Designing a nanobody against a DUF86 domain-containing protein

The target is a DUF86 domain-containing protein: MQRDRAYMLDIIEAAKLAVSYIENKRKEDFLNDIQCQDAVIRRLEIIGEAARRITDETMTAFPSLPWREMIGIRNIMIHEYNDVDLDIVFKTVQKDLPSLIKSLEEILK

The starting nanobody, numbered sequentially along its chain: EVQLVESGGGLVQAGGSLRLSCVASGIDVGDYPMAWYRQPPGNERDWVATIWFWGTTYADSVKGRFTVSRDNAKNTLYLQMNSLEPEDTATYYCWDDARQIWGQGTLVTVSS

The two are predicted to dock like this:
């Protein structure tokens, strides 16, 4: 549990940065901004790396969180032929990360 | 003002099916994760399922039998419940995570 807290904090930090990078962008702006794209993708990879280190005990205790999806985040982002799906990247950050942050912060209080 | 209104509950025999609806107003069901919870008679409210953009998560007790979905055009969250068991008897609530809001609930009774 205590090592898992550090990994959950890593997830929160990476998620907050990804959210901040797109906070006031339209999808079209994101699709045309390679630097932002690279920064967001790196934050999502960090989320996946930290999630892979979290114990099964913690995942079982908080089963409503999308642990499997976080662990496999590269597979979610990648199209056939190993291209990144930037629409999925943008929507993941926009739609799921705010709630993920809130849920993890509740666990750590 | 955000409101969530559940419907579709009722009496059903074991092995049967029901589809619950949660109609949202004041929010879009597609913008944030939403969830179903249930409260069995005399017990605490239990998590049932959450729909994320990433995918769906389910409590072990309902995996393979229940499916959560949403229809953005109708602004409605659904819970399809198949192979119902008496242990599924509960008041079912939808939950908006972003606003921390419950619906009023719809009662499901599964008879043996």
């Amino acid at each position: 549990m205590q090592r898992d807290r550090a990994y959950m904090l890593d997830i929160i930090e990476a998620a907050k940065l990804a959210v901040s990078y797109i906070e006031n962008k339209r999808k079209e702006d994101f699709l045309n901004d390679i630097q932002c794209q690279d920064a967001v993708i790196r934050r999502l990879e960090i989320i996946g790396e930290a999630a892979r280190r979290i114990t099964d005990e913690t995942m079982t205790a908080f089963p409503s969180l999308p642990w499997r999806e976080m662990i496999g985040i590269r597979n979610i982002m990648i199209h056939e032929y190993n291209d990144v799906d930037l629409d999925i990247v943008f929507k993941t950050v926009q739609k799921d990360l705010p709630s993920l942050i809130k849920s993890l912060e509740e666990i750590l209080k | 003002e955000v409101q969530l209104v559940e419907s579709g509950g009722g009496l059903v025999q074991a092995g049967g099916s029901l589809r619950l609806s949660c109609v949202a107003s004041g929010i879009d069901v597609g913008d944030y994760p939403m969830a179903w919870y249930r409260q069995p008679p005399g017990n605490e409210r239990d998590w049932v399922a959450t729909i994320w953009f990433w995918g769906t998560t389910y409590a072990d007790s309902v995996k393979g039998r229940f499916t959560v979905s949403r229809d953005n055009a109708k602004n409605t969250l659904y819970l399809q419940m198949n192979s119902l068991e008496p242990e599924d008897t509960a008041t079912y609530y939808c939950w908006d995570d972003a606003r921390q809001i419950w619906g009023q609930g719809t009662l499901v009774t599964v008879s043996s």

Every structure and binding outcome here comes from computation, and none has been measured.

1. Would D31Q be expected to help or hurt the interaction with the target? Neither, really. The binder's Asp31, in CDR1, forms a salt bridge with the target's Lys95, whereas neutral glutamine only grazes that lysine. The charge pair seems dispensable, perhaps because water competes for both partners. The starting design remains the running best.

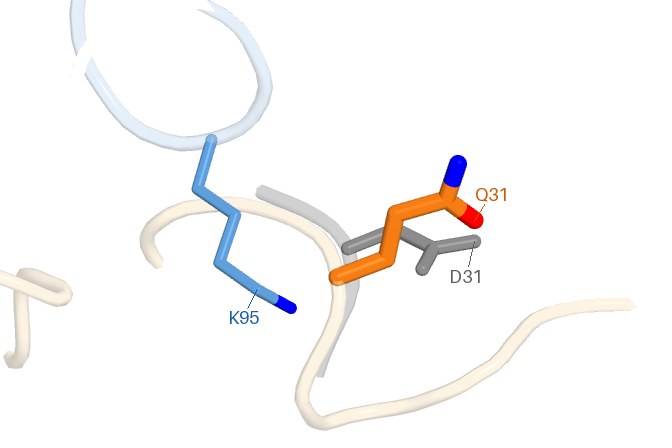
D31Q beside the target's Lys95, with the old side chain in gray, the new one in orange and target residues in blue. These views use one predicted model apiece and draw its polar contacts as dashes; only those that persist from model to model count as bonds in the text.

2. Is the D28N variant predicted to bind the target more strongly? No, it appears comparable. Neither aspartate nor asparagine at this CDR1 position keeps in contact with the target. Elsewhere, the binder's Trp54 stops resting against the target's Asp96, at no evident cost. The change is not kept.

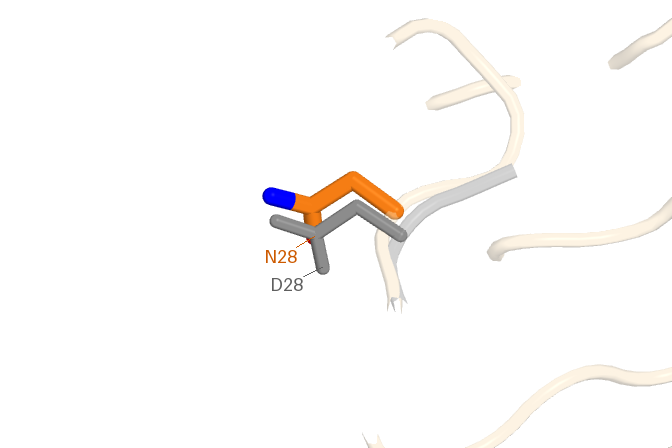
D28N, with no target residue near enough to draw.

3. Is predicted binding enhanced by the variant with W52Y and F53E? No, it is greatly diminished. In the binder's CDR2, Trp52 lies against the target's Leu65, Pro66, Asp96, Ser99 and Leu100 and hydrogen-bonds to the backbone of Ser64. The binder's Phe53 leans on the target's Lys91, Thr92 and Lys95. With a smaller ring at 52 and a charge at 53, the nanobody can no longer be placed reliably. Neither change can be blamed alone, and both are dropped.

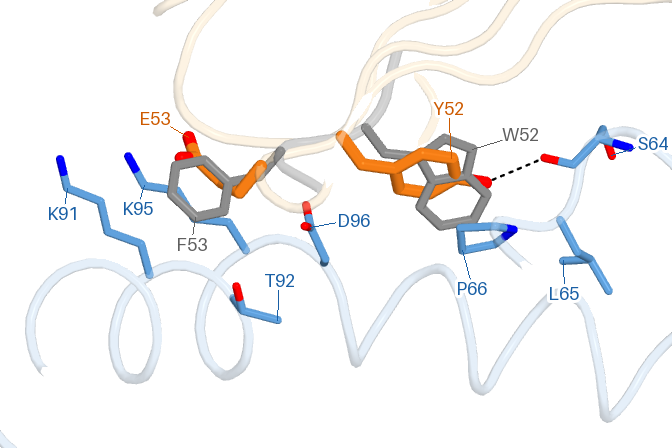
W52Y and F53E with the target's Ser64, Leu65, Pro66, Lys91, Thr92, Lys95 and Asp96.

4. Is modelled binding preserved, improved, or reduced following F53K? Reduced, and sharply, so phenylalanine stays. Its ring can lie along the hydrocarbon stems of the target's Lys91 and Lys95. Lysine removes that flat surface and brings a positive charge toward both, which may be why no dependable bound arrangement emerges.

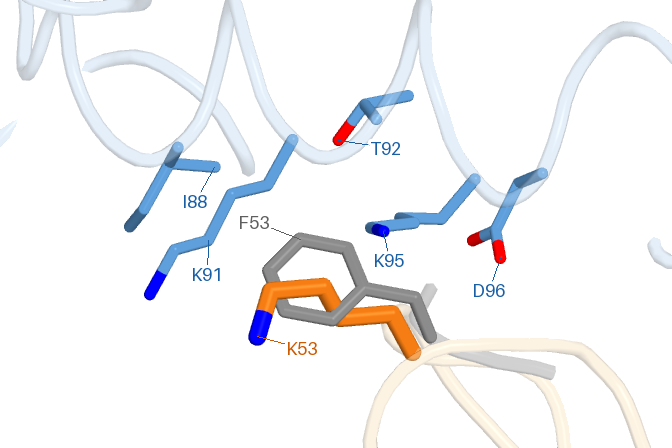
F53K among the target's Ile88, Lys91, Thr92, Lys95 and Asp96.

5. Would D31P help or hurt the predicted interaction? Hurt, and it is set aside. Proline trades the salt bridge for simple contact with the target's Lys95. The binder's Tyr32 also settles against Lys95, and its Thr57 against the target's Pro66, but its Gly30 loses a backbone hydrogen bond to Lys95. Since glutamine gives up the salt bridge harmlessly, the likelier problem is proline's rigid ring constraining the loop.

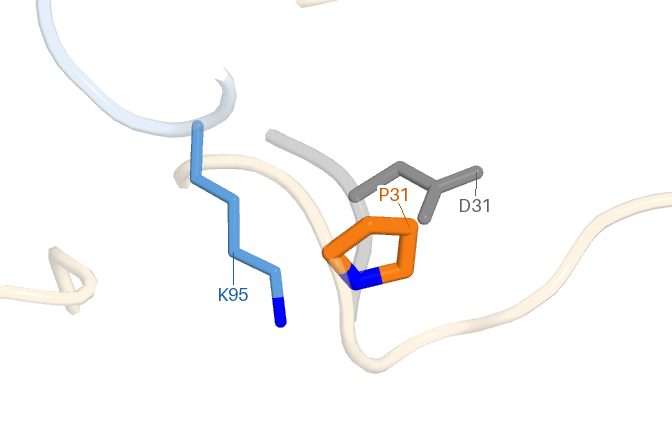
D31P next to the target's Lys95.

6. Is the P33Y variant predicted to bind the target more strongly? No, it appears to bind far more weakly. The binder's Pro33, in CDR1, sits against the target's Ser99. With tyrosine there, the position of the nanobody becomes uncertain. The large ring may not fit, or the loop may need proline's stiffness at this spot. Proline is retained.

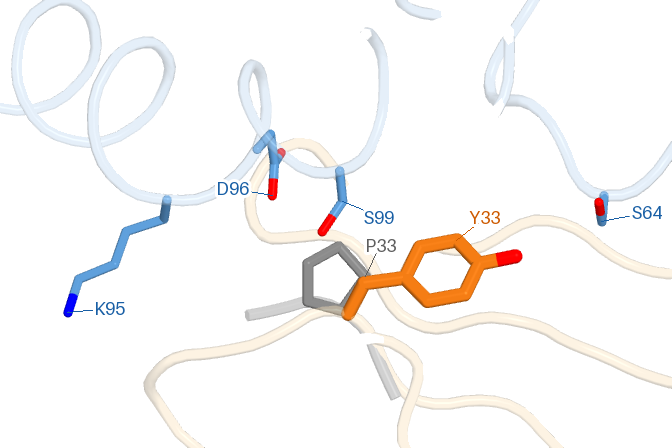
P33Y with the target's Ser64, Lys95, Asp96 and Ser99.

7. Is computed binding enhanced by the W52G variant? No, it is severely diminished. Glycine removes the whole indole that spans from the target's Ser64–Pro66 loop to the helix carrying Asp96, Ser99 and Leu100, and no trustworthy complex results. This lone change suggests that the binder's Trp52 is an anchor, and the starting design stands.

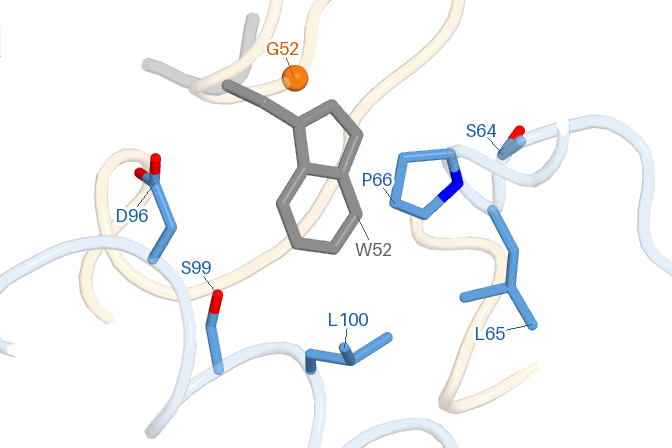
W52G with the target's Ser64, Leu65, Pro66, Asp96, Ser99 and Leu100.

8. Is predicted binding preserved, improved, or reduced following Y32S and R99N? Improved, making this the running best. The binder's residue 32, in CDR1, only brushes the target's Lys95 before and after, and its residue 99, in CDR3, has no lasting contact in either form. The differences lie elsewhere: the binder's Asp97 gains a salt bridge with the target's Lys102, while its Trp54 eases off the target's Asp96. Removing a positive charge near Asp97 might favor that bridge, but neither change is tested alone.

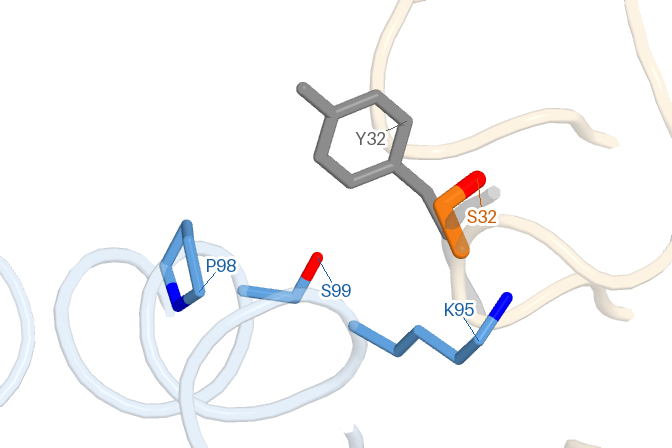
Y32S near the target's Lys95, Pro98 and Ser99.

9. Would F53E be expected to help or hurt the interaction? Hurt. Glutamate keeps the backbone hydrogen bond to the target's Asp96 and still touches Lys91, but it loses the ring's contacts with Thr92 and Lys95. Despite the nearby lysines, no salt bridge forms. Covering this patch seems to matter more than matching its charge, and Phe53 stays in the binder.

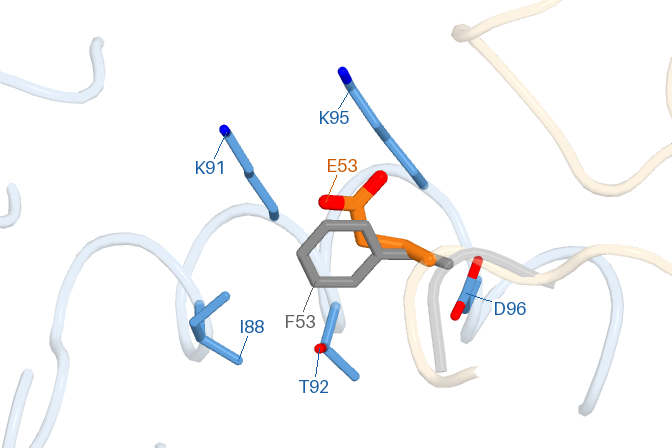
F53E among the target's Ile88, Lys91, Thr92, Lys95 and Asp96.

10. Is the F53D variant predicted to bind the target more strongly? No, it appears much weaker and is discarded. The backbone bond to the target's Asp96 survives, but the contacts with Lys91, Thr92 and Lys95 all go, and the short side chain holds its negative charge close to Asp96. The binder's Asp97 also loses its bridge to the target's Lys102. Repulsion on top of lost packing could explain why aspartate fares worse than glutamate.

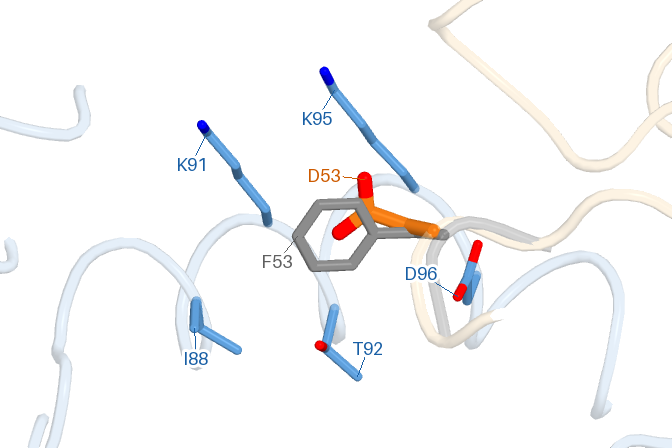
F53D among the target's Ile88, Lys91, Thr92, Lys95 and Asp96.

11. Is modelled binding enhanced by the Q100E variant? Yes, enhanced. The binder's Gln100, in CDR3, only just reaches the target's Lys102. Glutamate is nearly the same shape but negatively charged, and it forms a salt bridge with that lysine, joining the binder's Asp97. Adding this attraction without extra bulk probably accounts for the gain, and the variant becomes the running best.

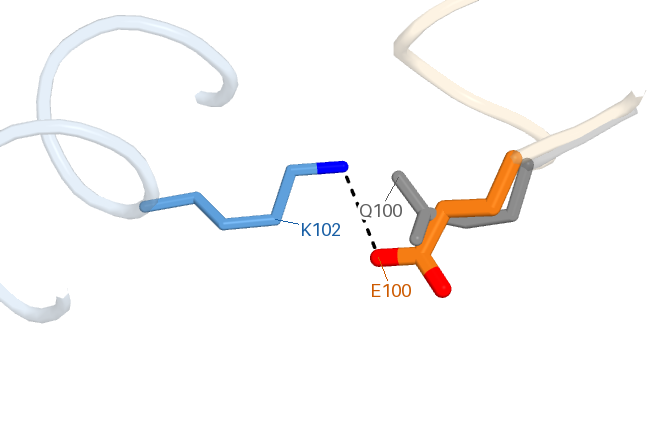
Q100E beside the target's Lys102.

12. Is predicted binding preserved, improved, or reduced following F53E, now on top of Q100E? Reduced again. In the running best, the binder's Phe53 reaches the target's Ile88 as well as Lys91, Thr92 and Lys95. Glutamate holds on to only Lys91 and the backbone bond to Asp96. The added salt bridge in CDR3 does not seem to make the ring expendable, so the change is dropped.

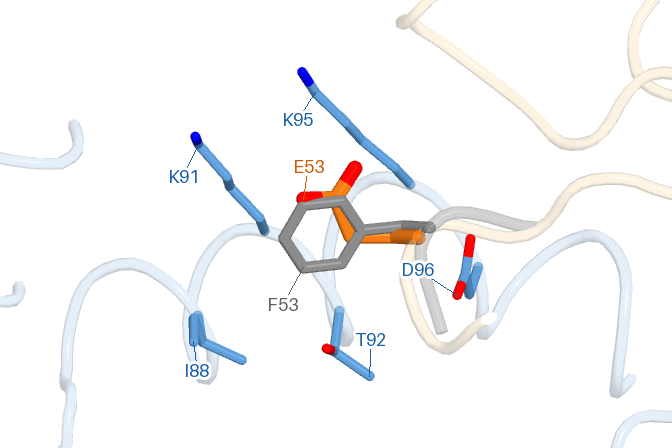
F53E with the target's Ile88, Lys91, Thr92, Lys95 and Asp96.

13. Would W52L with F53V help or hurt the computed interaction? Hurt, badly. Leucine touches only the target's Pro66 and Asp96 and cannot make the indole's hydrogen bond to Ser64. Valine meets the target's Lys91, Thr92 and Asp96 but misses Ile88 and Lys95. The binder's Gly30 and Thr57 lose their hydrogen bonds, and its Asp31 switches its salt bridge from the target's Lys95 to Lys91. Hydrophobic character alone appears insufficient for this pair, and neither change is kept.

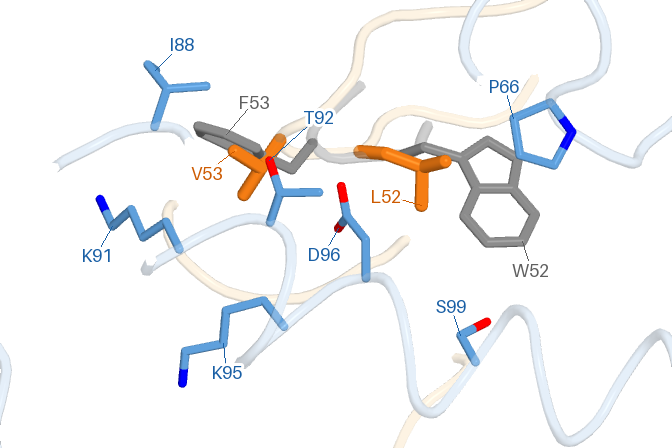
W52L and F53V with the target's Pro66, Ile88, Lys91, Thr92, Lys95, Asp96 and Ser99.

14. Is the W54I variant predicted to bind the target more strongly? Yes, it appears to, and it becomes the running best. The binder's Trp54, in CDR2, reaches between target helices to Met70, Ile73, Leu97 and Leu100. Isoleucine gives these up, while keeping contact with the target's Pro66, Glu69, Ile76 and Thr92 and the backbone bond to Asp96. The lost contacts do not explain a gain, though a compact, branched side chain may fit with less strain.

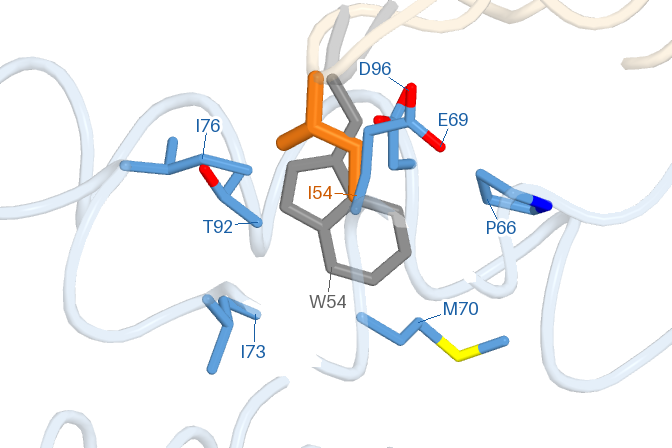
W54I with the target's Pro66, Glu69, Met70, Ile73, Ile76, Thr92 and Asp96.

15. Is predicted binding enhanced by the variant with G30W and W52R? No, it is greatly diminished, and both are discarded. Tryptophan at 30 finds no stable partner, and glycine's backbone bond to the target's Lys95 disappears. Arginine at 52 still hydrogen-bonds to the target's Ser64 and touches Pro66 and Asp96, but leaves Leu65, Ser99 and Leu100. The binder's Phe53 also slips off the target's Ile88, and its Asp97 loses the bridge to Lys102. Either change could be responsible.

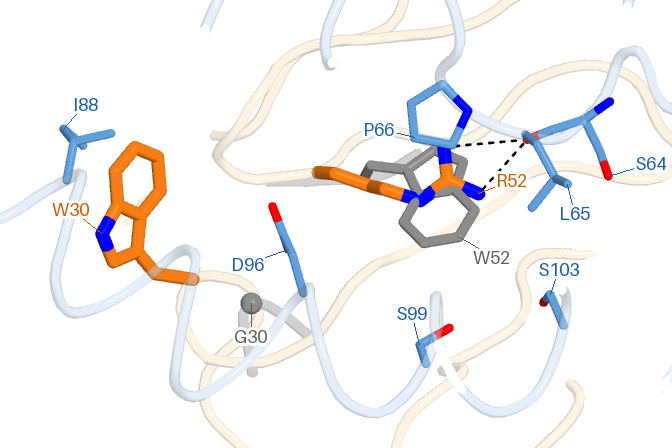
G30W and W52R with the target's Ser64, Leu65, Pro66, Ile88, Asp96, Ser99 and Ser103.

16. Is modelled binding preserved, improved, or reduced following F53L and I54L? Reduced, so the running best stands. Both positions keep their backbone bonds to the target's Asp96, but leucine at 53 loses all of the ring's packing, and leucine at 54 exchanges the target's Pro66 for Ile73. The binder's Gly30 also lets go of the target's Lys95. The missing ring is a plausible cause, although the pair cannot be separated.

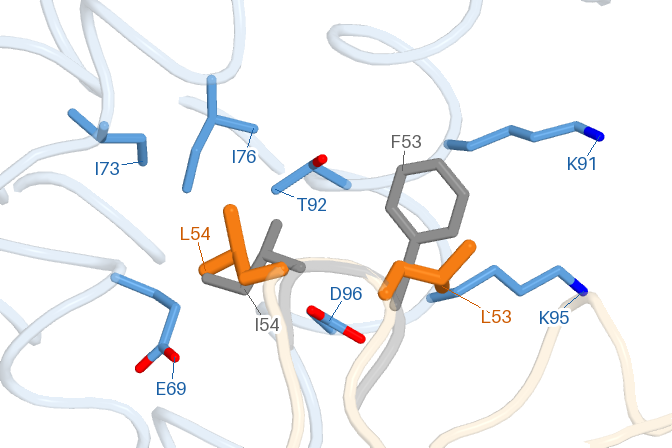
F53L and I54L with the target's Glu69, Ile73, Ile76, Lys91, Thr92, Lys95 and Asp96.

17. Would T56I be expected to help or hurt the interaction? Neither, really. Threonine and isoleucine at this CDR2 position both merely skim the target's Glu69. A more hydrophobic side chain presumably gains little with so little to bury it against, and the change is not carried forward.

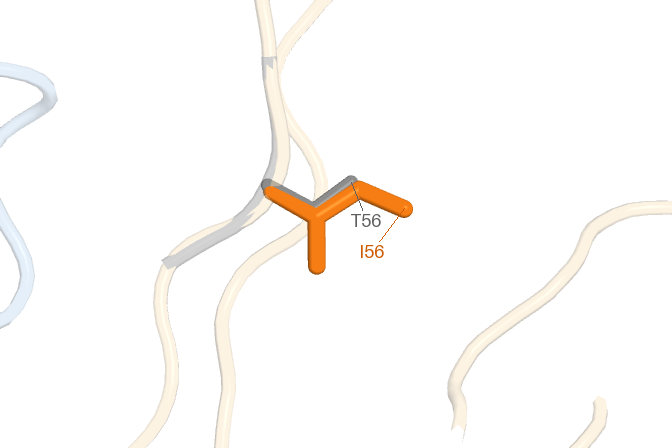
T56I, with no target residue close enough to show.

18. Is the variant with I54N and T57M predicted to bind the target more strongly? No, it appears far weaker. Polar asparagine loses isoleucine's hold on the target. Methionine at 57, also in CDR2, spreads over the target's Ser64, Leu65, Pro66 and Glu69 but lacks threonine's hydrogen bond to the Ser64 backbone. The binder's Trp52 moves its hydrogen bond from the target's Ser64 to Asp96, while its Gly30 and Pro33 lose their contacts. Together the changes seem to shift the whole interface, and neither is kept.

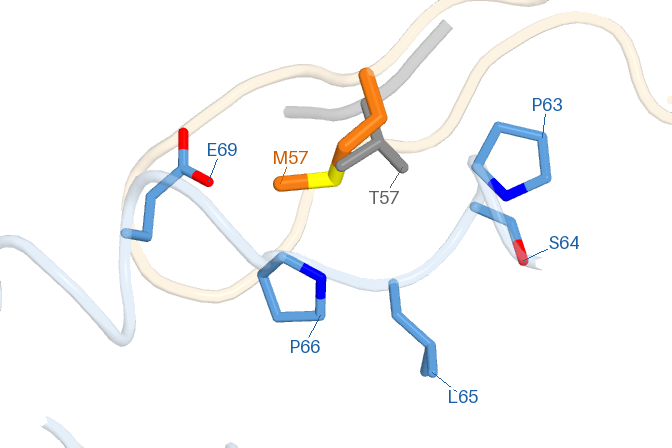
T57M with the target's Pro63, Ser64, Leu65, Pro66 and Glu69.

The best design overall is variant 14, which carries Y32S, W54I, R99N and Q100E. It is predicted to bind far better than the start, with a confidently modelled interface.

Its sequence is: EVQLVESGGGLVQAGGSLRLSCVASGIDVGDSPMAWYRQPPGNERDWVATIWFIGTTYADSVKGRFTVSRDNAKNTLYLQMNSLEPEDTATYYCWDDANEIWGQGTLVTVSS

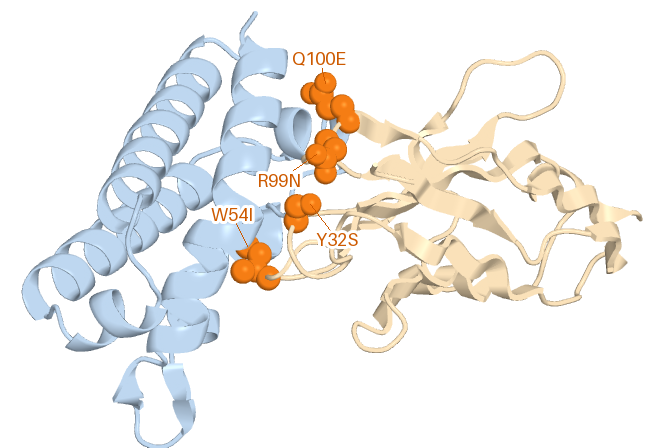
The final complex, with the target in pale blue, the binder in pale orange and the side chains that differ from the start as orange spheres.

The predictions favor a binder built around a hydrophobic CDR2. Position 52 wants tryptophan, bridging the target's Ser64–Pro66 loop and its Asp96–Leu100 stretch. Position 53 wants phenylalanine across the target's Ile88, Lys91, Thr92 and Lys95, while position 54 does better with compact isoleucine than with tryptophan. The backbones of both 53 and 54 hydrogen-bond to the target's Asp96.

Around this core, the favored design keeps the binder's Gly30 against the target's Lys95, Pro33 against Ser99, framework Trp47 against Pro63 and Ser64, and Thr57 bonded to Ser64. In CDR3, acidic side chains at 97 and 100 pair with the target's Lys102. Serine at 32 and asparagine at 99 are favored together, and positions 28, 31 and 56 each tolerate a substitution without benefit.

The predictions argue against removing the ring at 52, placing either charge at 53, putting proline at 31 or replacing Pro33 with bulky tyrosine. The target's lysines call for different treatment: Lys102 rewards an acidic partner, whereas the stems of Lys91 and Lys95 are better covered by an aromatic ring.